Side-chain swaps in a minibinder against a ZPR1-type zinc finger protein

The target is a protein containing a ZPR1-type zinc finger domain. Its binding site is a largely hydrophobic stretch of strands, bordered by loops and a helical segment near the C-terminus.

Target sequence: MELAICPVCKKQSLLLSMRTEEIPYFGKIIILTTRCENCKFKHADVFTVEIKEPLSYKIRVECEEDLNTKVIRSSSGTIIIPELGIKIEPGTHAQGFITNIEGILERIEKVLKFQLKTQKVKKLRKVKELLAKVEKMRNGKLGFTLILKDPFGNSGIISKKAKKRRLSKRELKNLKTGLIILEMTKK

Starting minibinder, 63 residues: GHVEIDYSGASKGQRRQIEDLLRRLLEEFKDQPEEEALERIAYNLVRVMFNQFGLPNAKARAV

Predicted structure:
């Protein structure tokens, strides 16, 4: 079997793997991972087996227990935390993941810490402010709202506390999806 | 219905990997009650693989 071309090192060394997992209260998902045998490149994504309507999920996180809430984000999912002014959108090489809300904050914190080392002095004040908020949020000492929207229905927040609504036609039109929609034509 | 998938942006090796994974997925889920669910699986697999390969938009058509 011929290996795929790694997008980073360009060698013919990219292994693809696939597994199926049943997520209680959400359904069956397919997890795709790629790993380069030549360099350290690794990528993952997820999508649902079952047809799910495109929803907006919203949860208020107020205590440490809420941080343990499971989140499934596909590469087509948008994460919004209004209190941070942060929107994580689909993009080239966007990743899917299964994590909890604390893990999403950890990902944000890593990005902010990297920016702390690389940003110009003027931007450092804002980065430090956001980093302080994220640290309090991770410790259950600052409440926040997590919003997750996925126009393909491949993402979800697994909690009784999460409010769900259908995405509007305007939202479906305006949300970024990474790659543009495959058009399915009928026989 | 058939699904035609435009692989024009993918190399020969990339196409083979996608087609092998697609075959495996469709066999695993061949007992799905709705044809639309199988088409959704194929659609999402191609979308995800093109995204991972950094390829431009793929097109798929039912024939």
């Amino acid at each position: 079997m011929e290996l795929a071309i790694c997008p980073v090192c360009k060698k013919q060394s990219l292994l693809l793997s696939m597994r199926t997992e049943e997520i209680p209260y959400f359904g069956k998902i397919i997890i795709l991972t790629t790993r380069c045998e030549n360099c350290k490149f690794k990528h993952a994504d997820v999508f649902t087996v079952e047809i799910k309507e495109p929803l907006s999920y919203k949860i208020r996180v107020e205590c440490e227990e809420d941080l343990n809430t499971k989140v499934i984000r596909s590469s087509s999912g948008t994460i919004i935390i209004p209190e941070l002014g942060i929107k994580i959108e689909p993009g080239t090489h966007a990743q899917g993941f299964i994590t909890n809300i604390e893990g999403i904050l950890e990902r944000i914190e890593k990005v902010l810490k990297f920016q702390l080392k690389t940003q110009k002095v003027k931007k450092l004040r804002k980065v430090k402010e956001l980093l302080a908020k994220v640290e309090k949020m991770r410790n259950g000492k600052l409440g926040f709202t997590l919003i997750l929207k996925d126009p393909f229905g491949n993402s979800g927040i697994i909690s009784k506390k999460a409010k769900k609504r259908r995405l509007s036609k305007r939202e479906l039109k305006n949300l970024k999806t990474g790659l543009i929609i495959l058009e399915m034509t009928k026989k | 219905g058939h699904v035609e998938i435009d692989y024009s942006g993918a190399s020969k090796g990339q196409r083979r990997q996608i087609e092998d994974l697609l075959r495996r997925l469709l066999e695993e889920f061949k007992d799905q009650p709705e044809e639309e669910a199988l088409e959704r699986i194929a659609y999402n697999l191609v979308r995800v693989m093109f995204n991972q390969f950094g390829l431009p938009n793929a097109k798929a058509r039912a024939v």

Every structure and every effect on binding described here comes from computation, not experiment. Each design is built on and compared with the parent sequence, meaning the best one so far.

Binding under E39V/Y43F is predicted to be preserved. In the binder's second helix, Val39 meets target Met184 as glutamate did. Phe43 keeps target Phe152 and Leu182 and trades Ile181 for Ile180, so this greasy patch seems not to need tyrosine's hydroxyl. The parent stays.

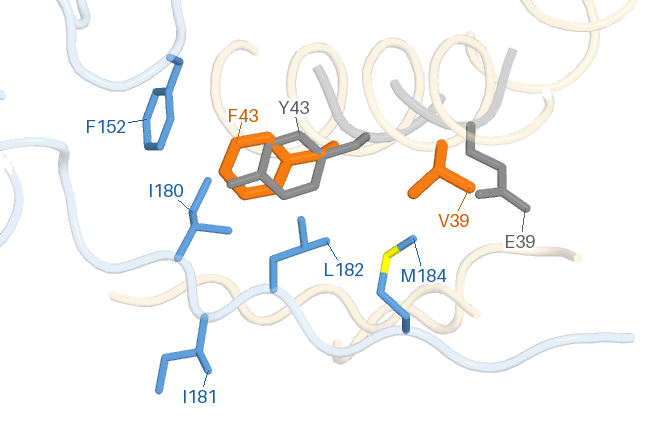
E39V/Y43F near target Phe152, Leu182 and Met184, with old side chains gray, new ones orange and target residues blue. The close-ups each come from a single predicted structure, whose polar contacts are dashed; a bond that most other predictions lack is treated as absent in the text.

Following F29L/F53Y, the binder is expected to bind about as strongly as before. In its first helix, Phe29 lies against target Thr20, Lys28, Ile30 and Val49, whereas the smaller leucine reaches only Val49. Binder Tyr53 loses target Leu14 and just grazes Ala4. New contacts from binder Arg40 and Gln52 may compensate. Neither swap is kept.

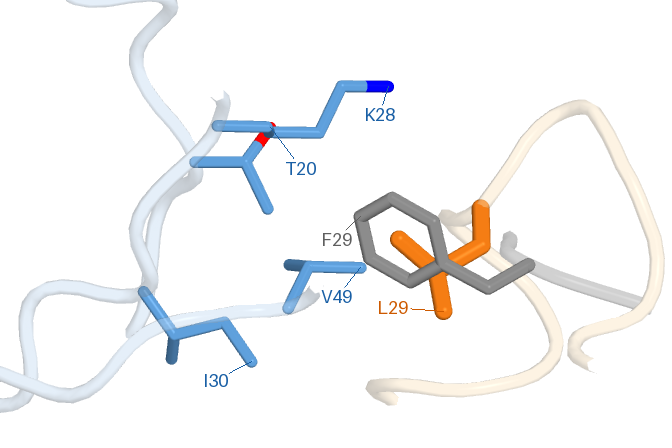
F29L beside target Thr20, Lys28, Ile30 and Val49.

The modeled complex suggests that A37L/Q52W leaves binding essentially unchanged. Binder Leu37 adds target Val49 and Glu50 to alanine's contact with Ile51. Binder Trp52 gives up a hydrogen bond to target His43 but spreads over Leu16, Leu32 and Thr34. The extra bulk brings no evident gain, and the parent stands.

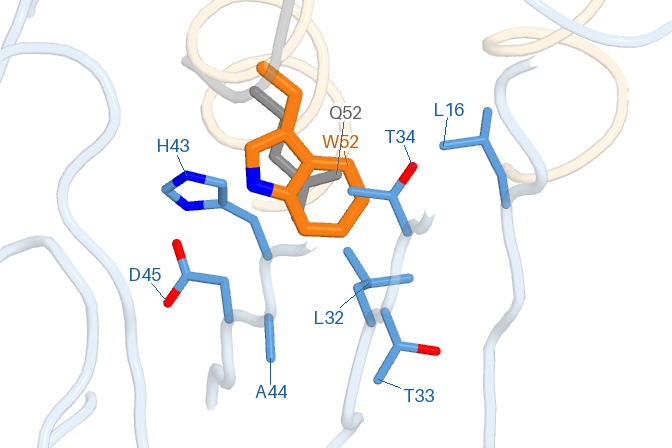
Q52W among target Leu16, Leu32, Thr34 and His43.

The Q17K/Q32L variant is predicted to bind worse and is dropped. Gln17, in the binder's first helix, rests on target Ala4, while lysine only brushes the target's N-terminal residues. In the binder's loop, Leu32 gains target Ile51. The binder also shifts, losing contacts with target Lys28, Ile30 and Phe152, so neither swap can be blamed alone.

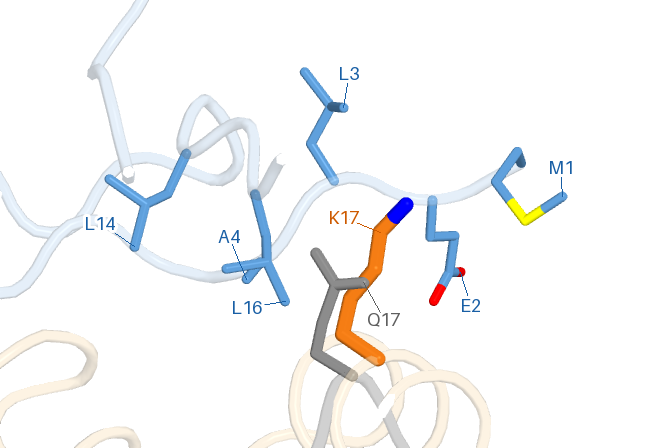
Q17K near target Met1, Glu2 and Ala4.

The computed binding of Q17M/F53M is judged equivalent to the parent's. Binder Met17 extends from target Ala4 to Leu3 and Leu16, which suit a nonpolar chain. Binder Met53, however, makes only glancing contacts where phenylalanine sat against target Ala4 and Leu14. Gain and loss may cancel, and the parent is retained.

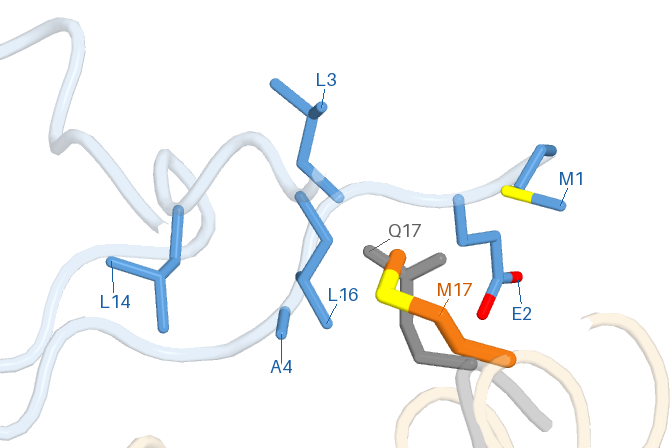
Q17M beside target Leu3, Ala4 and Leu16.

Binding under L55I/N57K is preserved in the model. Both positions lie in the loop after the binder's second helix. Ile55 loses leucine's faint touch on target Leu179, and Lys57 loses asparagine's hydrogen bond to the backbone of target Ile180. These contacts appear dispensable, but the swaps offer no advantage and are left behind.

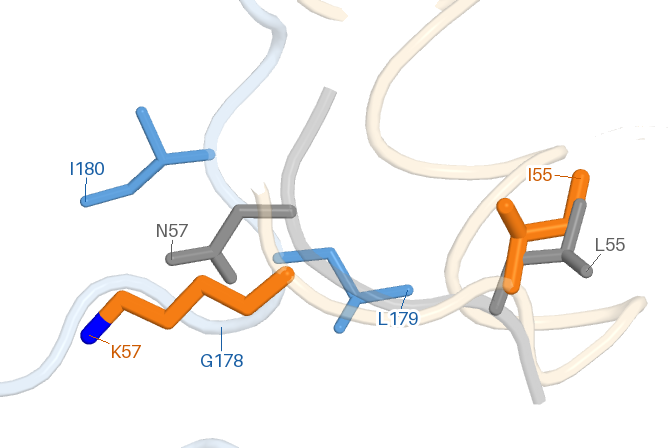
L55I/N57K near target Gly178, Leu179 and Ile180, with the old binder laid onto the new pose.

Following L25I/Y43M, predicted binding is about as strong as before. Binder Ile25 holds target Met18 but loses Ile30. Binder Met43 leaves target Phe152 and Ile181, lying against Leu182 and Met184 instead. A flexible nonpolar chain can apparently stand in for the ring here. The parent is unchanged.

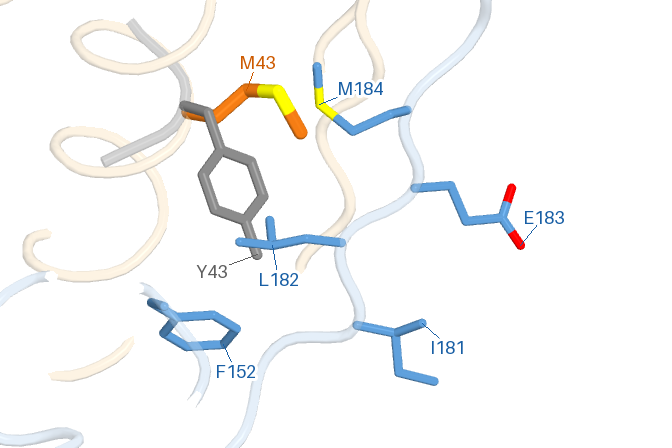
Y43M near target Phe152, Leu182 and Met184.

Modeling suggests that L55I/N57D makes no real difference to binding, and it is not adopted. Binder Ile55 skims target Leu179, and binder Asp57 skims Ile180 without the old hydrogen bond. Since either charge is tolerated at 57, this loop probably contributes little.

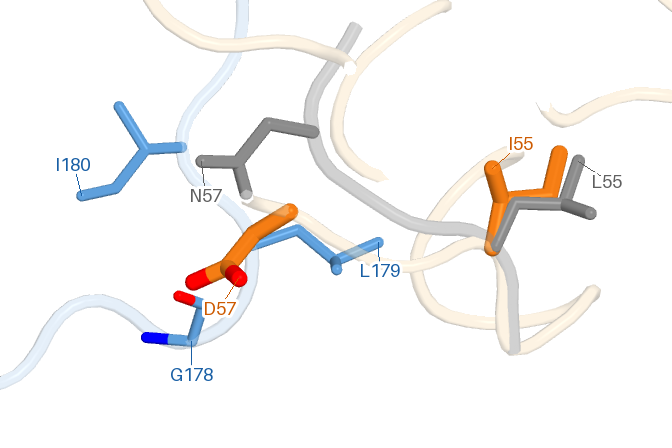
L55I/N57D near target Gly178, Leu179 and Ile180.

The L45K/N51S variant is predicted to bind far worse and is discarded. In the parent, binder Leu45 sits on target Leu32, and binder Asn51 hydrogen-bonds to the backbone of target His93 and Ala94. The variant yields no reliable complex. Lysine would put a charge against a hydrophobic surface, and serine may be too short for those bonds, but the effects cannot be separated.

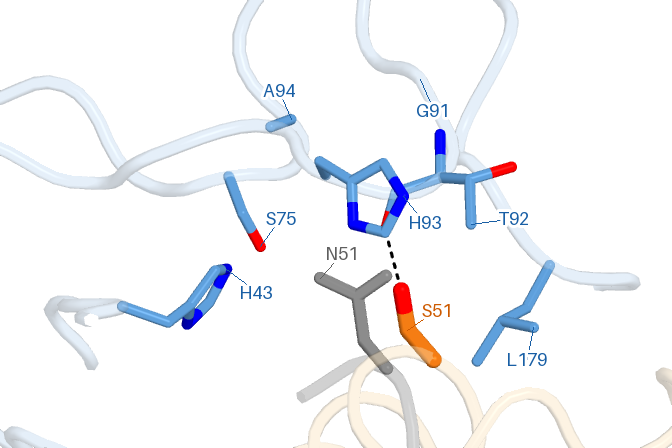
N51S near target Ser75, His93 and Ala94.

The computed binding of Q32L/R40K is judged far better, making it the new parent sequence. Binder Leu32 settles on target Ile51, where glutamine merely grazed Val49. Binder Lys40 keeps arginine's hydrogen bonds to target Thr48 and Asn154, exchanges one to the Phe152 backbone for one to the Thr48 backbone, and moves from Ile51 to Val49. The binder shifts, bringing its Ser11, Lys12 and Gln14 against the target's N-terminus. Q32L also appeared in a design predicted to be weaker, so its value may depend on its partner swap.

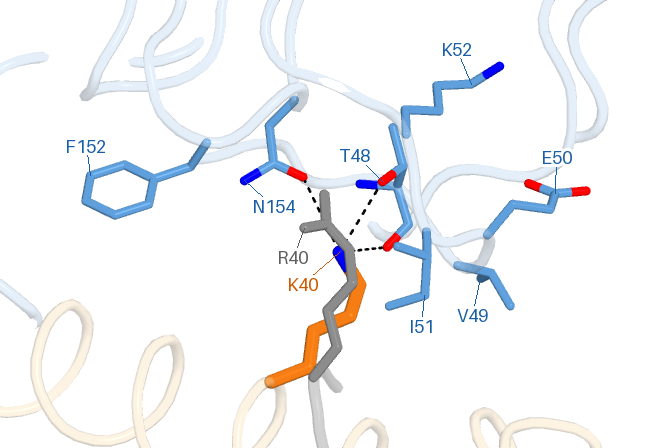
R40K among target Thr48, Val49, Ile51 and Asn154.

Binding under E35D/E36S is predicted to be severely impaired, so the parent stays. Binder position 35 has no stable target contact with either acid, while Ser36 largely loses glutamate's packing on target Ile51. The binder shifts and gives up contacts with target Glu2 and Ile5. Serine may be too short to brace against Ile51, and both new residues are poorer helix formers.

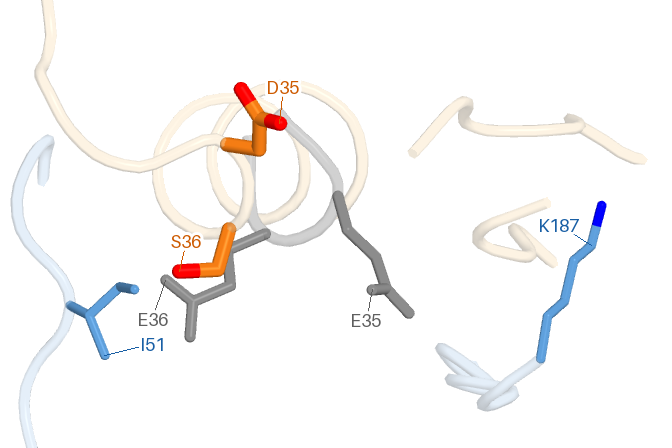
E35D/E36S with target Ile51 and Lys187.

Following R16E/L25V, the binder is expected to bind much more weakly, and the pair is rejected. Binder Val25 keeps target Met18 but misses Phe47, which leucine reaches in this parent. Binder position 16 is peripheral, though the swap reverses a charge near target Glu2. Lost packing, repulsion or both could be responsible.

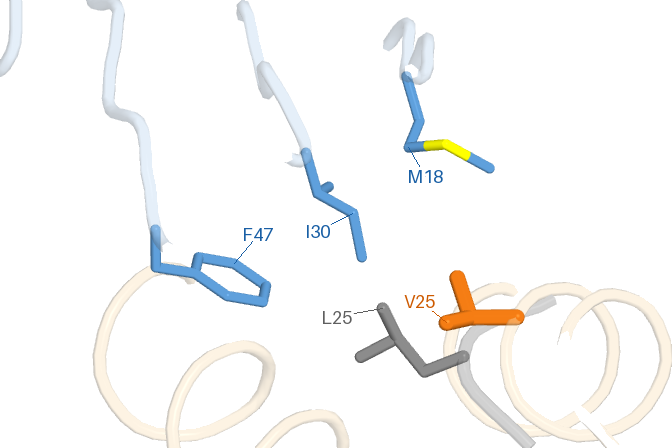
L25V beside target Met18, Ile30 and Phe47.

Modeling suggests that F29E/N51S greatly loosens binding, and it is set aside. No dependable complex emerges. Glutamate replaces a binder ring that lies on target Ile30 and Phe47, a poor setting for a charge. Binder Asn51 now makes only light contacts, near target Ser75 and His93, yet both designs containing Ser51 fare badly, so that swap is also suspect.

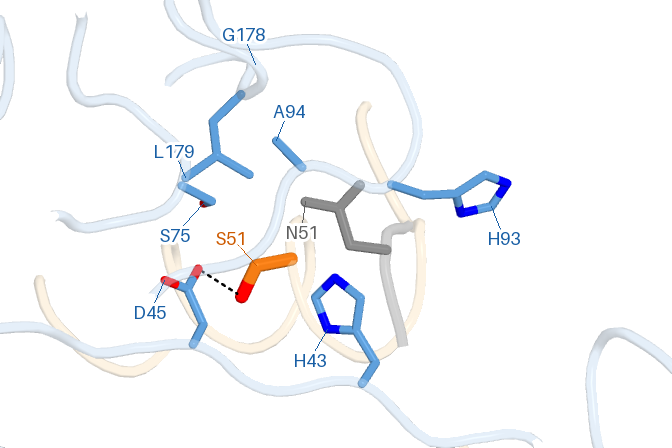
N51S near target His43, Ser75, His93 and Leu179.

The Q14H/E36L variant is predicted to bind better and becomes the parent sequence. Binder His14 preserves glutamine's contact with target Ala4 and its hydrogen bond to the Ile5 backbone, and now also packs against Ile5. Binder Leu36 meets target Ile51 as glutamate did, but without a charge. Either could improve the hydrophobic fit.

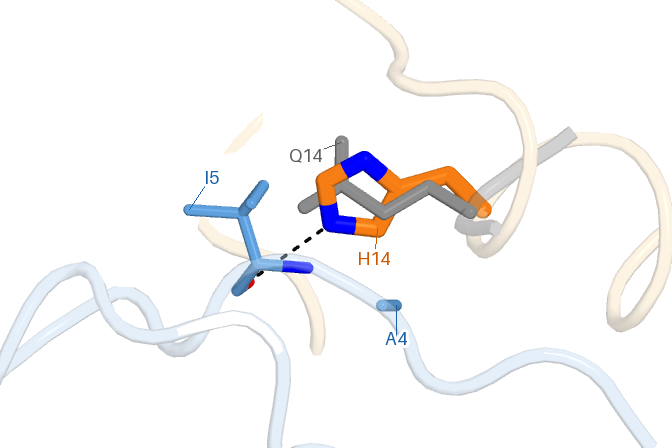
Q14H beside target Ala4 and Ile5.

The computed binding of L36E/N44I is judged equivalent, and the parent is kept. Restored binder Glu36 still touches target Ile51, and binder Ile44 rests on target Phe47 as asparagine did. This hints that His14 supplied more of the preceding gain, although Ile44 could be masking the loss of Leu36.

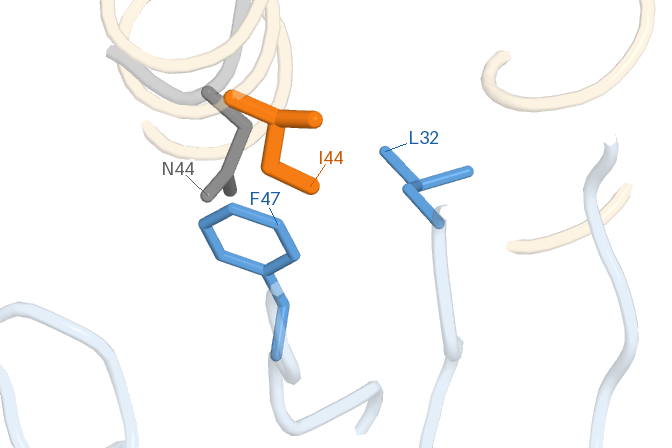
N44I beside target Leu32 and Phe47.

Binding under N51I/F53M is predicted to be heavily impaired, and the swaps are not kept. The binder adopts a different pose. Its Ile51 loses asparagine's light contacts, and its Met53 lies on target His43 and His93, away from the Leu14, Leu16 and Thr34 that phenylalanine covered. F53M was tolerated earlier, which casts suspicion on N51I, but that was in another parent.

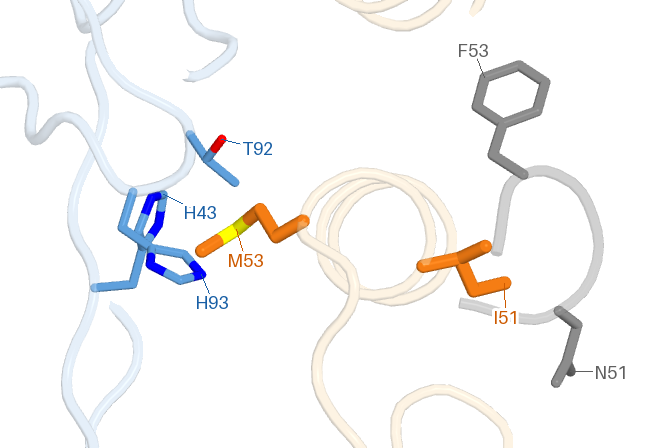
N51I/F53M near target His43, Thr92 and His93, with the old binder laid onto the new pose.

The best design overall carries Q14H/Q32L/E36L/R40K. It is predicted to bind far better than the starting minibinder, with a confidently modeled interface.

Its sequence: GHVEIDYSGASKGHRRQIEDLLRRLLEEFKDLPEELALEKIAYNLVRVMFNQFGLPNAKARAV

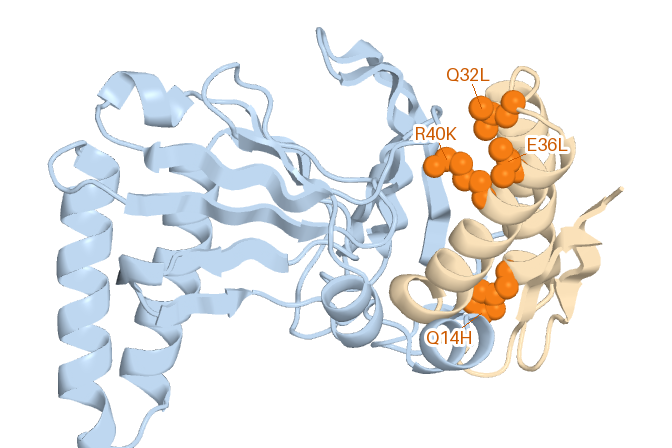
The whole complex, with the target pale blue, the binder pale orange and the side chains that differ from the start as orange spheres.

Against this target, the predictions favor nonpolar side chains at binder positions 21, 25, 29 and 53, covering target Leu16, Met18, Ile30 and Phe47. Position 43 takes a ring or methionine near target Leu182. At one edge, they favor binder Leu32 and a long side chain at 36 against target Ile51, together with binder Lys40 bonding to target Thr48 and Asn154. At the other, they favor binder His14 on target Ala4 and Ile5. Binder Gln17, Arg24, Glu28 and Arg47 add polar anchors in the final model, though these are largely untested.

The predictions argue against charges at binder positions 29 and 45, shorter side chains at 25 and 36, and replacing binder Asn51, whose sparse final contacts do not explain its apparent importance. Each caution comes from paired swaps and remains an inference. Added bulk at binder positions 37 and 52 and the loop swaps at 55 and 57 bring no predicted benefit.